User: Which surface does this nanobody cover on its target, a bacterial phosphotyrosine protein phosphatase I domain-containing protein?

Target sequence: MPAPSASRVVFLCTGNICRSPLAEALARQKLGATGLSFSSAGLEAPAGHPASRSSVEYALAKGAELAEHASQPVTAGLLADTAWVIGMTRSHAAIFRSRWGRVYDGAIGVLGLPGVDLAGRTHTPDDTVEVDDPYGRDRDAYFACGDQIDHLLARWADTFTALSRASRDAAQGESG

Starting nanobody: EVQLVESGGGLVQAGGSLRLSCVASGIFIEGDILAWYRQPPGNERDWVATIEGPLTDYADSVKGRFTVSRDNAKNTLYLQMNSLEPEDTATYYCWDFMAAIWGQGTLVTVSS

Predicted starting complex, target first:
């Protein structure tokens, strides 16, 4: 069973080296005062790989720390205290739900659809904004991806602020 | 059938060199992000080196001694290992991020 005050947000892509680590670093920088735990994982990610150099470079230009990133797969342990899993694309969210939906009790979203919990839905709107995969492209493509992620994260601020308050209230509530 | 097959491992004395190969079949590796990992005896797999287009990156423990490269025409990833140390003893694996597959590994033993 998940913790009653679950406060982790997990950003999700396939490899956990390009997009989701950047979302994690930018969220930690922009929203760290919420007290939420920001993390990232990959649907097909071996453990221990640094973020791609272009993603690290982008994060640094924005004042965010990504140089210490180590990739990880999705695990039951990671999910146990997780309130939100947020894919970079609709496909990330759909695959995650298919693989983990029976054991994961939190919200499932897509970065391009701020604040919308997709748990229990069978369809994501066709106009959902998707974060393009910069894989195999040049530095400018990675920077455009970073800018897109940064812009979308700003639209999650109300959702994360509300999550932070709910999590603190649950953790501080009196028994009995 | 999609496969990665590592080769080139063996026994080498400290200070020596080896060149590992990882031959892909059933996929083309051009444009993929490709990595070498290693698993020392009794330990977990550790990242060693990655090639992404023209960019390469290395774990601190191998920088300056190991070079990753790729030959797209031969569909092959390479790891040139120089100035080998006993701590480099491990089974070496290649990984393709696009295909999400491992090779079977090739053992490198570095004797003092």
């Amino acid at each position: 069973m998940p913790a009653p005050s679950a406060s982790r947000v997990v950003f999700l892509c396939t490899g956990n080296i390009c997009r989701s680590p950047l979302a994690e670093a930018l969220a930690r920088q922009k929203l760290g005062a919420t007290g939420l735990s920001f993390s990232s994982a990959g649907l097909e990610a071996p453990a221990g790989h640094p973020a791609s150099r272009s993603s690290v470079e982008y994060a640094l230009a924005k004042g965010a720390e990504l140089a210490e990133h180590a990739s990880q797969p999705v695990t039951a342990g990671l999910l146990a205290d997780t309130a939100w899993v947020i894919g970079m694309t609709r496909s990330h969210a759909a695959i995650f739900r298919s693989r983990w939906g029976r054991v994961y009790d939190g919200a499932i979203g897509v970065l391009g659809l701020p604040g919308v919990d997709l748990a229990g839905r069978t369809h994501t709107p066709d106009d959902t904004v998707e974060v393009d995969d910069p894989y195999g492209r040049d530095r400018d493509a990675y920077f455009a991806c970073g800018d897109q992620i940064d812009h979308l994260l700003a639209r999650w601020a109300d959702t994360f602020t509300a999550l932070s308050r709910a999590s603190r209230d649950a953790a501080q509530g009196e028994s009995g | 059938e999609v496969q990665l097959v590592e080769s080139g491992g063996g026994l080498v004395q400290a200070g020596g060199s080896l060149r590992l190969s990882c031959v892909a079949s059933g996929i083309f590796i051009e444009g993929d992000i490709l990595a070498w990992y290693r698993q020392p005896p009794g330990n977990e797999r550790d990242w060693v080196a990655t090639i992404e287009g023209p960019l390469t990156d290395y774990a601190d423990s191998v920088k300056g001694r190991f070079t990753v490269s790729r030959d797209n025409a031969k569909n092959t990833l390479y790891l040139q290992m120089n100035s080998l140390e006993p701590e480099d003893t491990a089974t070496y694996y290649c990984w393709d991020f696009m295909a999400a597959i491992w090779g079977q590994g090739t053992l490198v033993t570095v004797s003092s």

Expert: It covers the target's loops around I17, E44 to P50 and Y135, along with the helical residues R53 and Y142. All structures and outcomes here are computed, not measured. Numbering runs sequentially along each chain, not by an antibody scheme.

User: What does G31->P + A100->Y do to the nanobody? In CDR1, the G31 backbone hydrogen-bonds to target Y135, and in CDR3, A100 rests against target E44.

Expert: Predicted binding is about the same, so the starting design remains the current lead. P31 meets target G136, and Y100 reaches target T14, G15 and E44. Hydrogen bonds to target Y135 and Y142 disappear, perhaps offsetting the added packing.

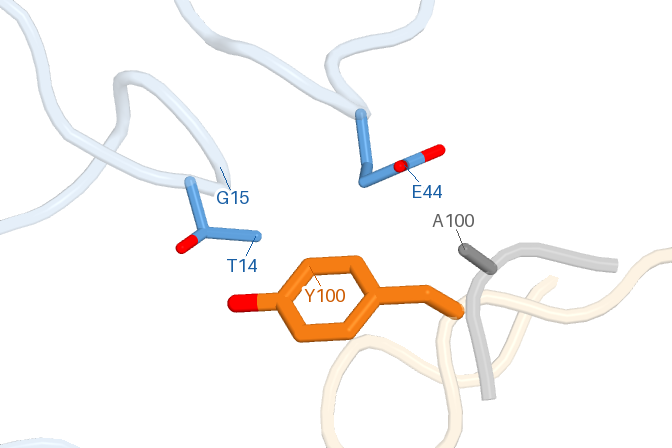
A100->Y beside target T14, G15 and E44, with the old side chain gray, the new one orange and target residues blue. In every panel, a dashed line is a polar contact in that particular model; some don't hold up in repeat predictions, and the text doesn't count them.

User: And T50->L + E52->R in CDR2? T50 packs against and hydrogen-bonds to target H49, while E52 hydrogen-bonds to target Y142.

Expert: Predicted binding is far weaker, and no reliable pose emerges. Leucine cannot make the hydroxyl's hydrogen bond and arginine reverses a charge, so either could be responsible.

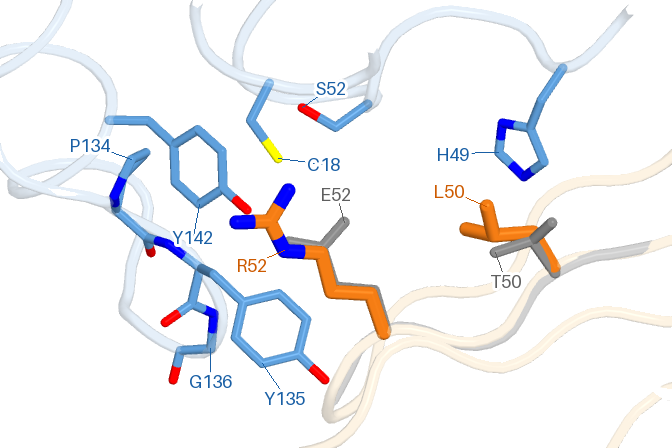
T50->L + E52->R overlaid on the earlier pose, near target H49, S52, Y135 and Y142.

User: What about L55->I + T56->V, also in CDR2? L55 has no steady contact, and the T56 backbone hydrogen-bonds to target R53.

Expert: This design is inferior by the score, with an uncertain placement. Valine retains the backbone groups, so the contacts offer no clear explanation.

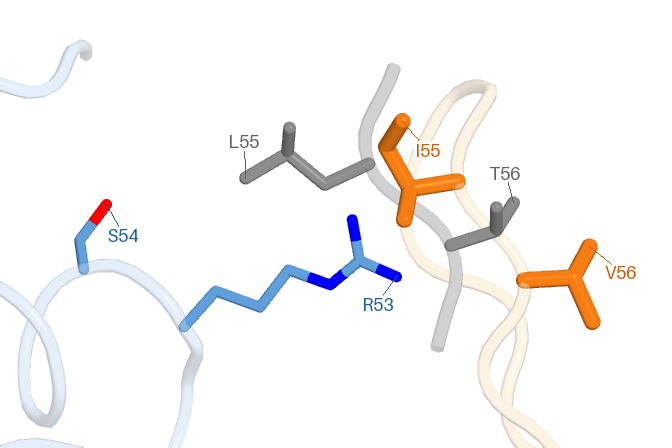
L55->I + T56->V near target R53 and S54.

User: How does G31->A + E52->D fare, at the residues bonding to target Y135 and Y142?

Expert: The predicted effect is negative, and the pose is unresolved. Aspartate keeps the charge but may fall short of its partner, though the alanine could also contribute.

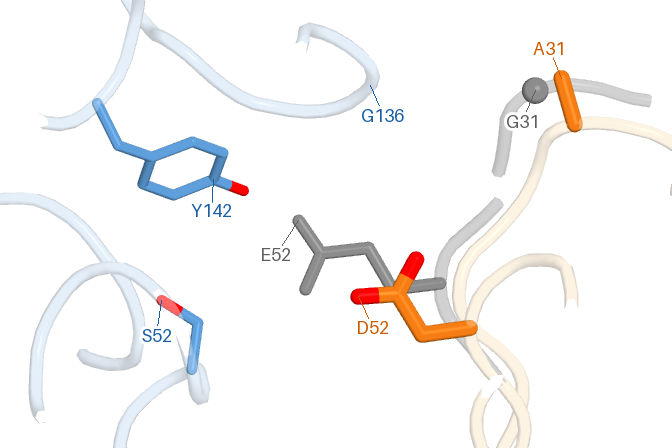
G31->A + E52->D near target S52, G136 and Y142.

User: F97 in CDR3 packs against target I17 and H49. What happens with F97->Q?

Expert: It is computed to be highly unfavorable, leaving no dependable pose. A flexible polar amide probably cannot replace a flat hydrophobic ring between those residues.

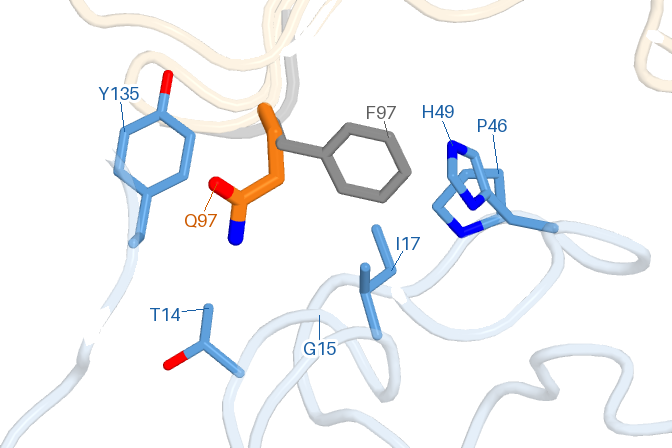
F97->Q among target G15, I17, P46, H49 and Y135.

User: And G31->A + F97->L, altering the backbone contact with target Y135 and that same ring?

Expert: Predicted binding is much weaker, again without a settled pose. Hydrophobicity alone may not suffice at position 97, but the accompanying alanine prevents a firm conclusion.

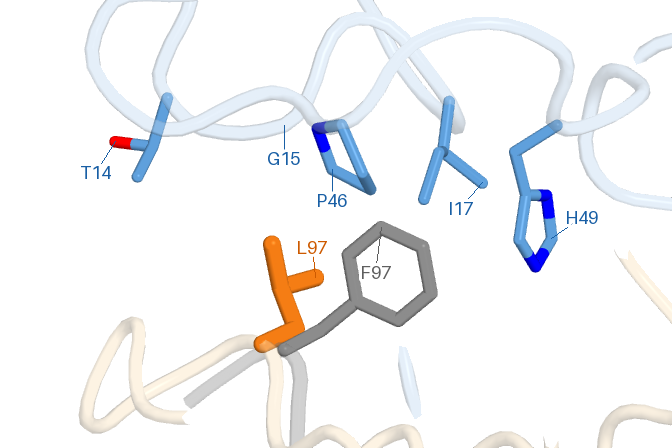
F97->L among target G15, I17, P46 and H49.

User: What of D57->N + W95->Y? D57 in CDR2 forms a salt bridge with target R53, and W95 in CDR3 lies against target P46.

Expert: The pair is computed to be unfavorable, and its placement is unclear. It removes a charge and shrinks a ring together, so their effects cannot be separated.

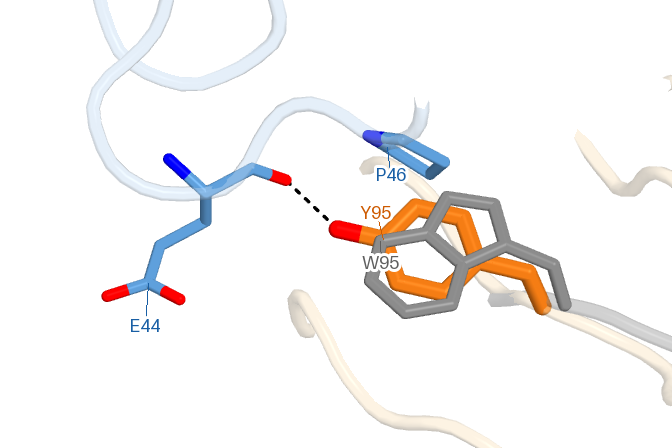
W95->Y beside target E44 and P46.

User: How about W95->L alone, at that contact with target P46?

Expert: It is far inferior by the score, with no trustworthy pose. Proline packs well against aromatic faces, and both replacements fit a preference for tryptophan's broad ring.

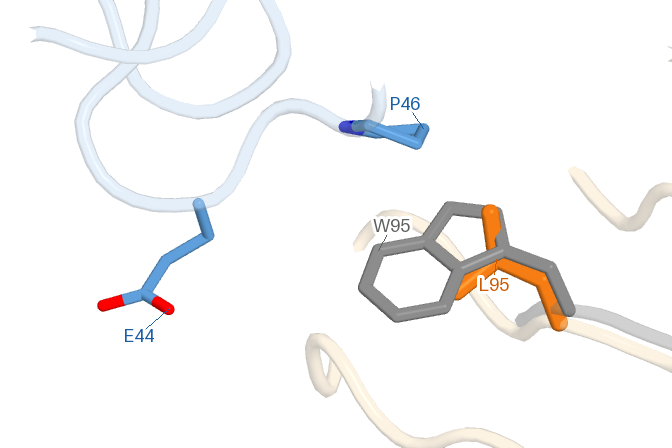
W95->L beside target E44 and P46.

User: What comes of G31->K + D57->E, where the old residues bond to target Y135 and R53?

Expert: The predicted effect is neutral, and the starting design is still the current lead. K31 keeps the backbone hydrogen bond and E57 keeps the salt bridge, which likely explains the tie.

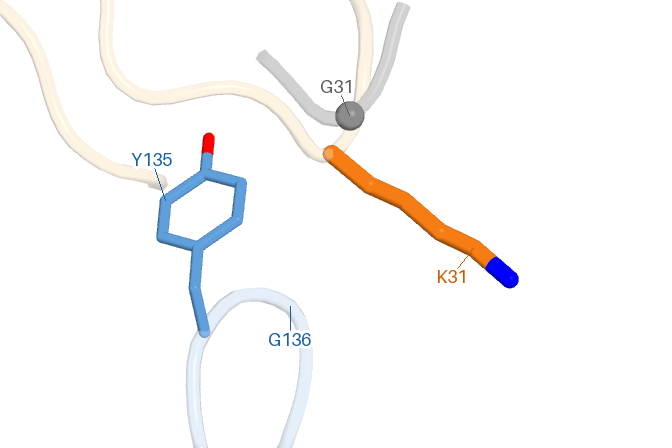
G31->K beside target Y135 and G136.

User: And A100->Q, where alanine touches target E44?

Expert: Predicted binding is far weaker, and the model cannot place the nanobody reliably. Size alone is an unlikely cause, since the design with tyrosine here holds level. The contacts leave this result unexplained.

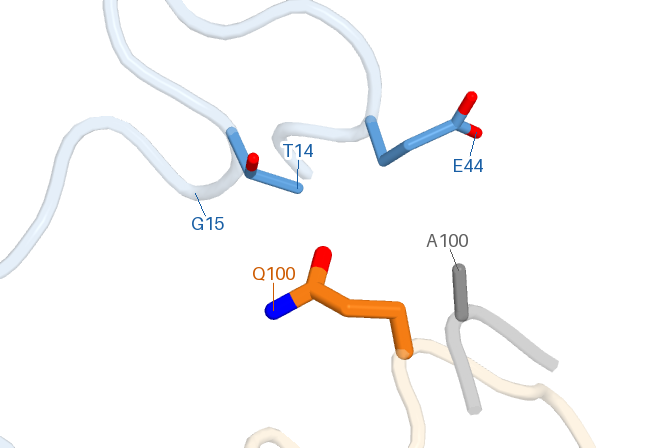
A100->Q near target T14, G15 and E44.

User: T50 both packs against and hydrogen-bonds to target H49. What does T50->S do?

Expert: Predicted binding is much stronger, and this design becomes the current lead. S50 preserves both interactions, although binder D32 loses its hydrogen bond to target Y135. Dropping a methyl while keeping the hydroxyl may let the histidine fit more comfortably.

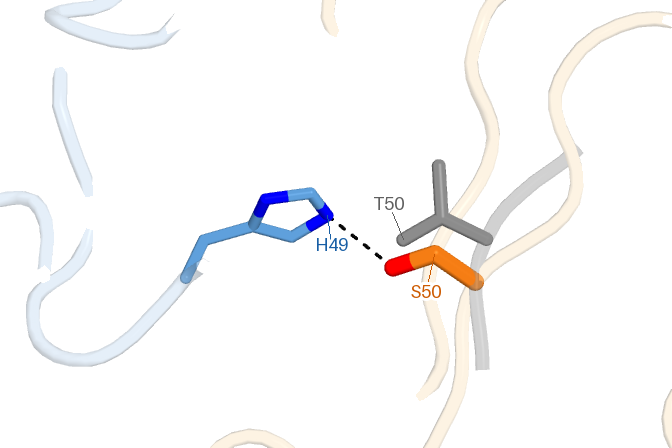
T50->S beside target H49.

User: On that background, what about F28->N + D57->I? F28 in CDR1 has no stable contact, while D57 pairs with target R53.

Expert: The predicted effect is positive, so both changes join the current lead. I57 packs against target P50, and N28 makes no steady contact. The salt bridge and binder T56's backbone bond to target R53 are gone, so neither seems essential. Hydrophobic packing may compensate, but neither change can take sole credit.

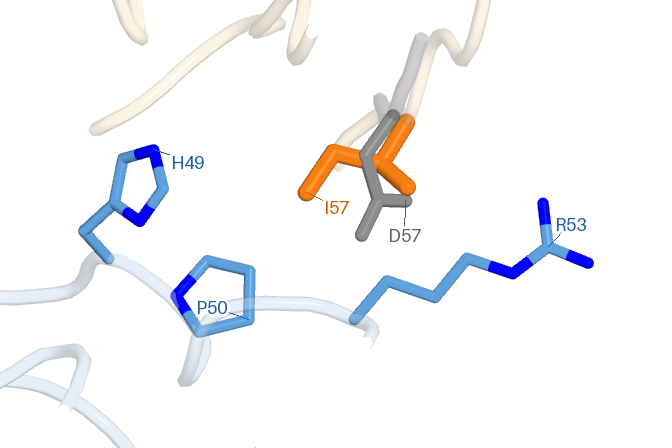
D57->I near target H49, P50 and R53.

User: I33 in CDR1 packs against target I17 and Y135, and its backbone bonds to that tyrosine. How does I33->L compare?

Expert: It is far inferior by the score. L33 keeps both interactions with target Y135 but loses target I17, and binder Y37 loses a hydrogen bond to the backbone of target A47. Isoleucine's branching probably matters for reaching both packing partners.

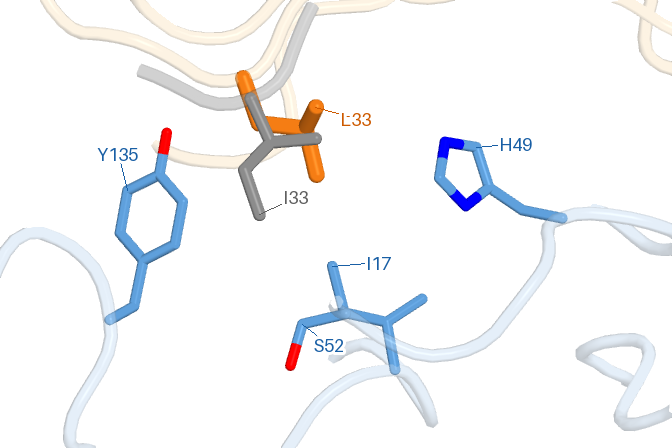
I33->L among target I17, H49, S52 and Y135.

User: A35 in CDR1 only grazes target H49. What happens with A35->K?

Expert: The change is computed to be strongly unfavorable, with no credible pose. A long, charged side chain probably finds too little room beside the histidine.

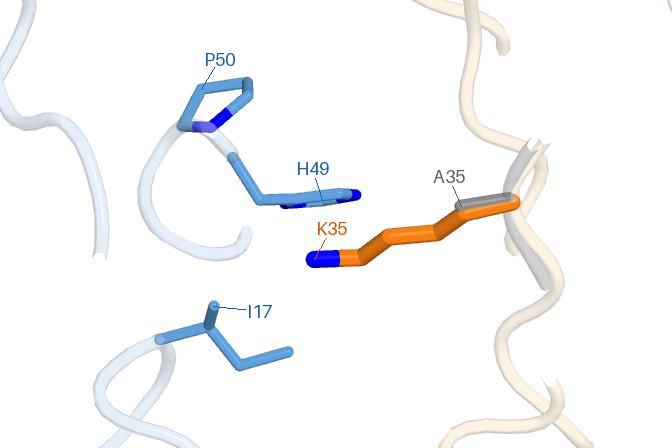
A35->K overlaid on the earlier pose, near target I17, H49 and P50.

User: In the current lead, binder E52 packs against target S52 and hydrogen-bonds to the backbone of target R53. What about E52->Y?

Expert: Predicted binding is much weaker, and the pose is uncertain. Together with the arginine and aspartate designs, this suggests that the site wants both glutamate's reach and its carboxylate.

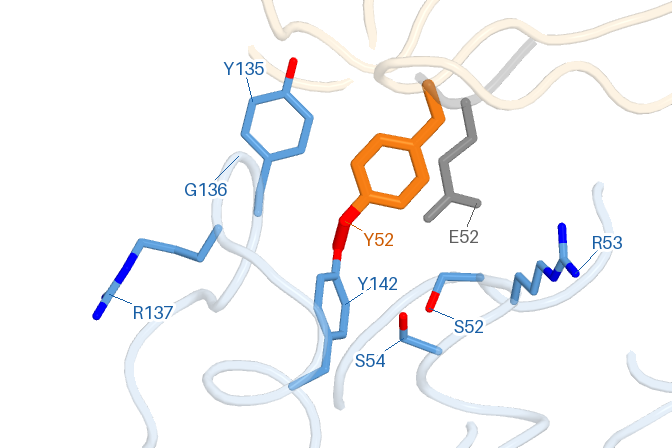
E52->Y near target S52, R53, Y135 and Y142.

User: And D96->R in CDR3, where aspartate just brushes target Y135?

Expert: The predicted effect is negative. R96 makes no steady contact, while binder I33 loses target I17 and binder F97 loses target H49. Binder W95 picks up both, and binder D32 regains its bond to target Y135. The charge reversal may shift the loops into a poorer fit.

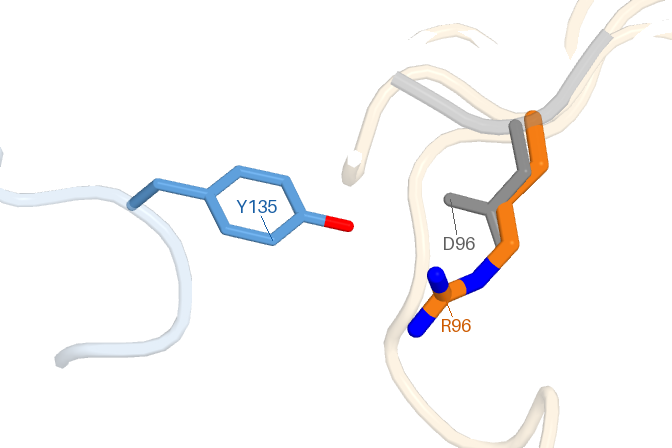
D96->R near target Y135.

User: I57 rests on target P50. What does I57->V do?

Expert: The design is level by the score, so the current lead keeps isoleucine. V57 scarcely reaches the proline, suggesting that close packing here contributes only modestly.

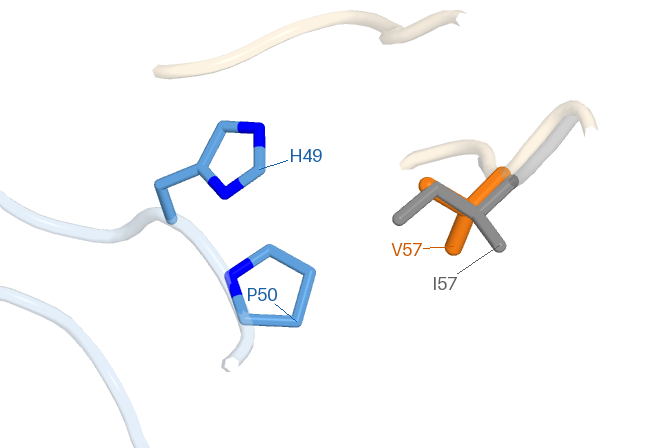
I57->V near target H49 and P50.

User: In the current lead, L55 packs against target R53. How does L55->Y fare?

Expert: Predicted binding is stronger, and the change is carried forward. Y55 also packs against that arginine. An aromatic face can stack with a guanidinium group, which may explain the gain.

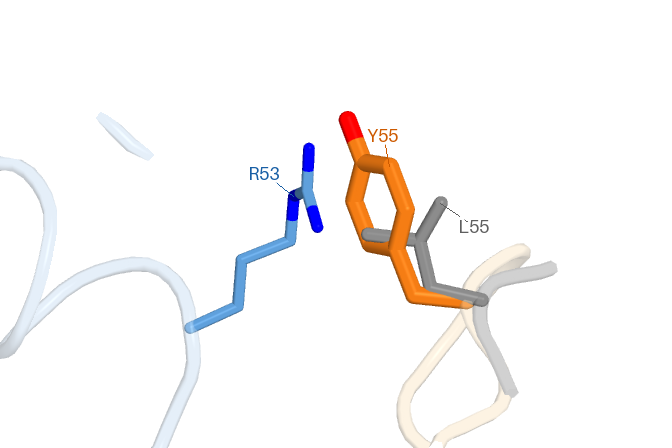
L55->Y beside target R53.

User: Which design is best overall, and what does this target want from a binder?

Expert: The best carries F28->N + T50->S + L55->Y + D57->I. Its predicted binding is far stronger than the starting design's, and its modelled interface is confident.

Final nanobody: EVQLVESGGGLVQAGGSLRLSCVASGINIEGDILAWYRQPPGNERDWVASIEGPYTIYADSVKGRFTVSRDNAKNTLYLQMNSLEPEDTATYYCWDFMAAIWGQGTLVTVSS

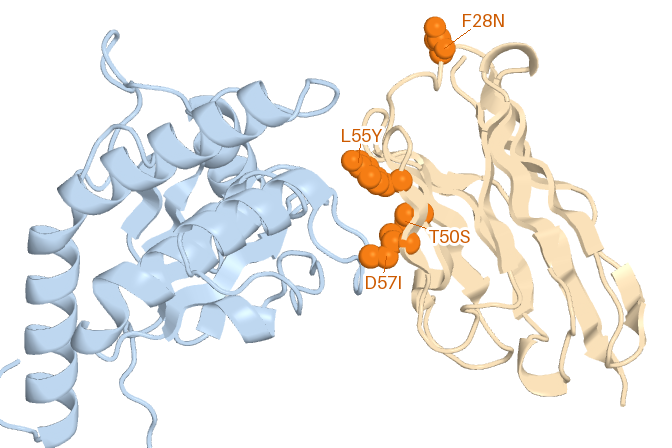
The whole final complex, with the target pale blue, the binder pale orange and the side chains that differ from the start as orange spheres.

The predictions favor an aromatic core, with binder F97 against target G15, I17, P46, H49 and Y135, and binder W95 against target E44 and P46. Binder I33 spans target I17 and Y135. Framework residues Y37, W47 and W102 add packing around target P46 to P50, though no design varies them.

In CDR2, the predictions favor a small hydroxyl at binder position 50 for target H49, glutamate at 52 for the backbone of target R53, and tyrosine at 55 for that arginine's side chain. Isoleucine or valine serves at 57, where a salt bridge appears dispensable.

On the binder, they argue against giving up the rings at 95 and 97, replacing E52, or introducing leucine at 33, lysine at 35, arginine at 96 or glutamine at 100.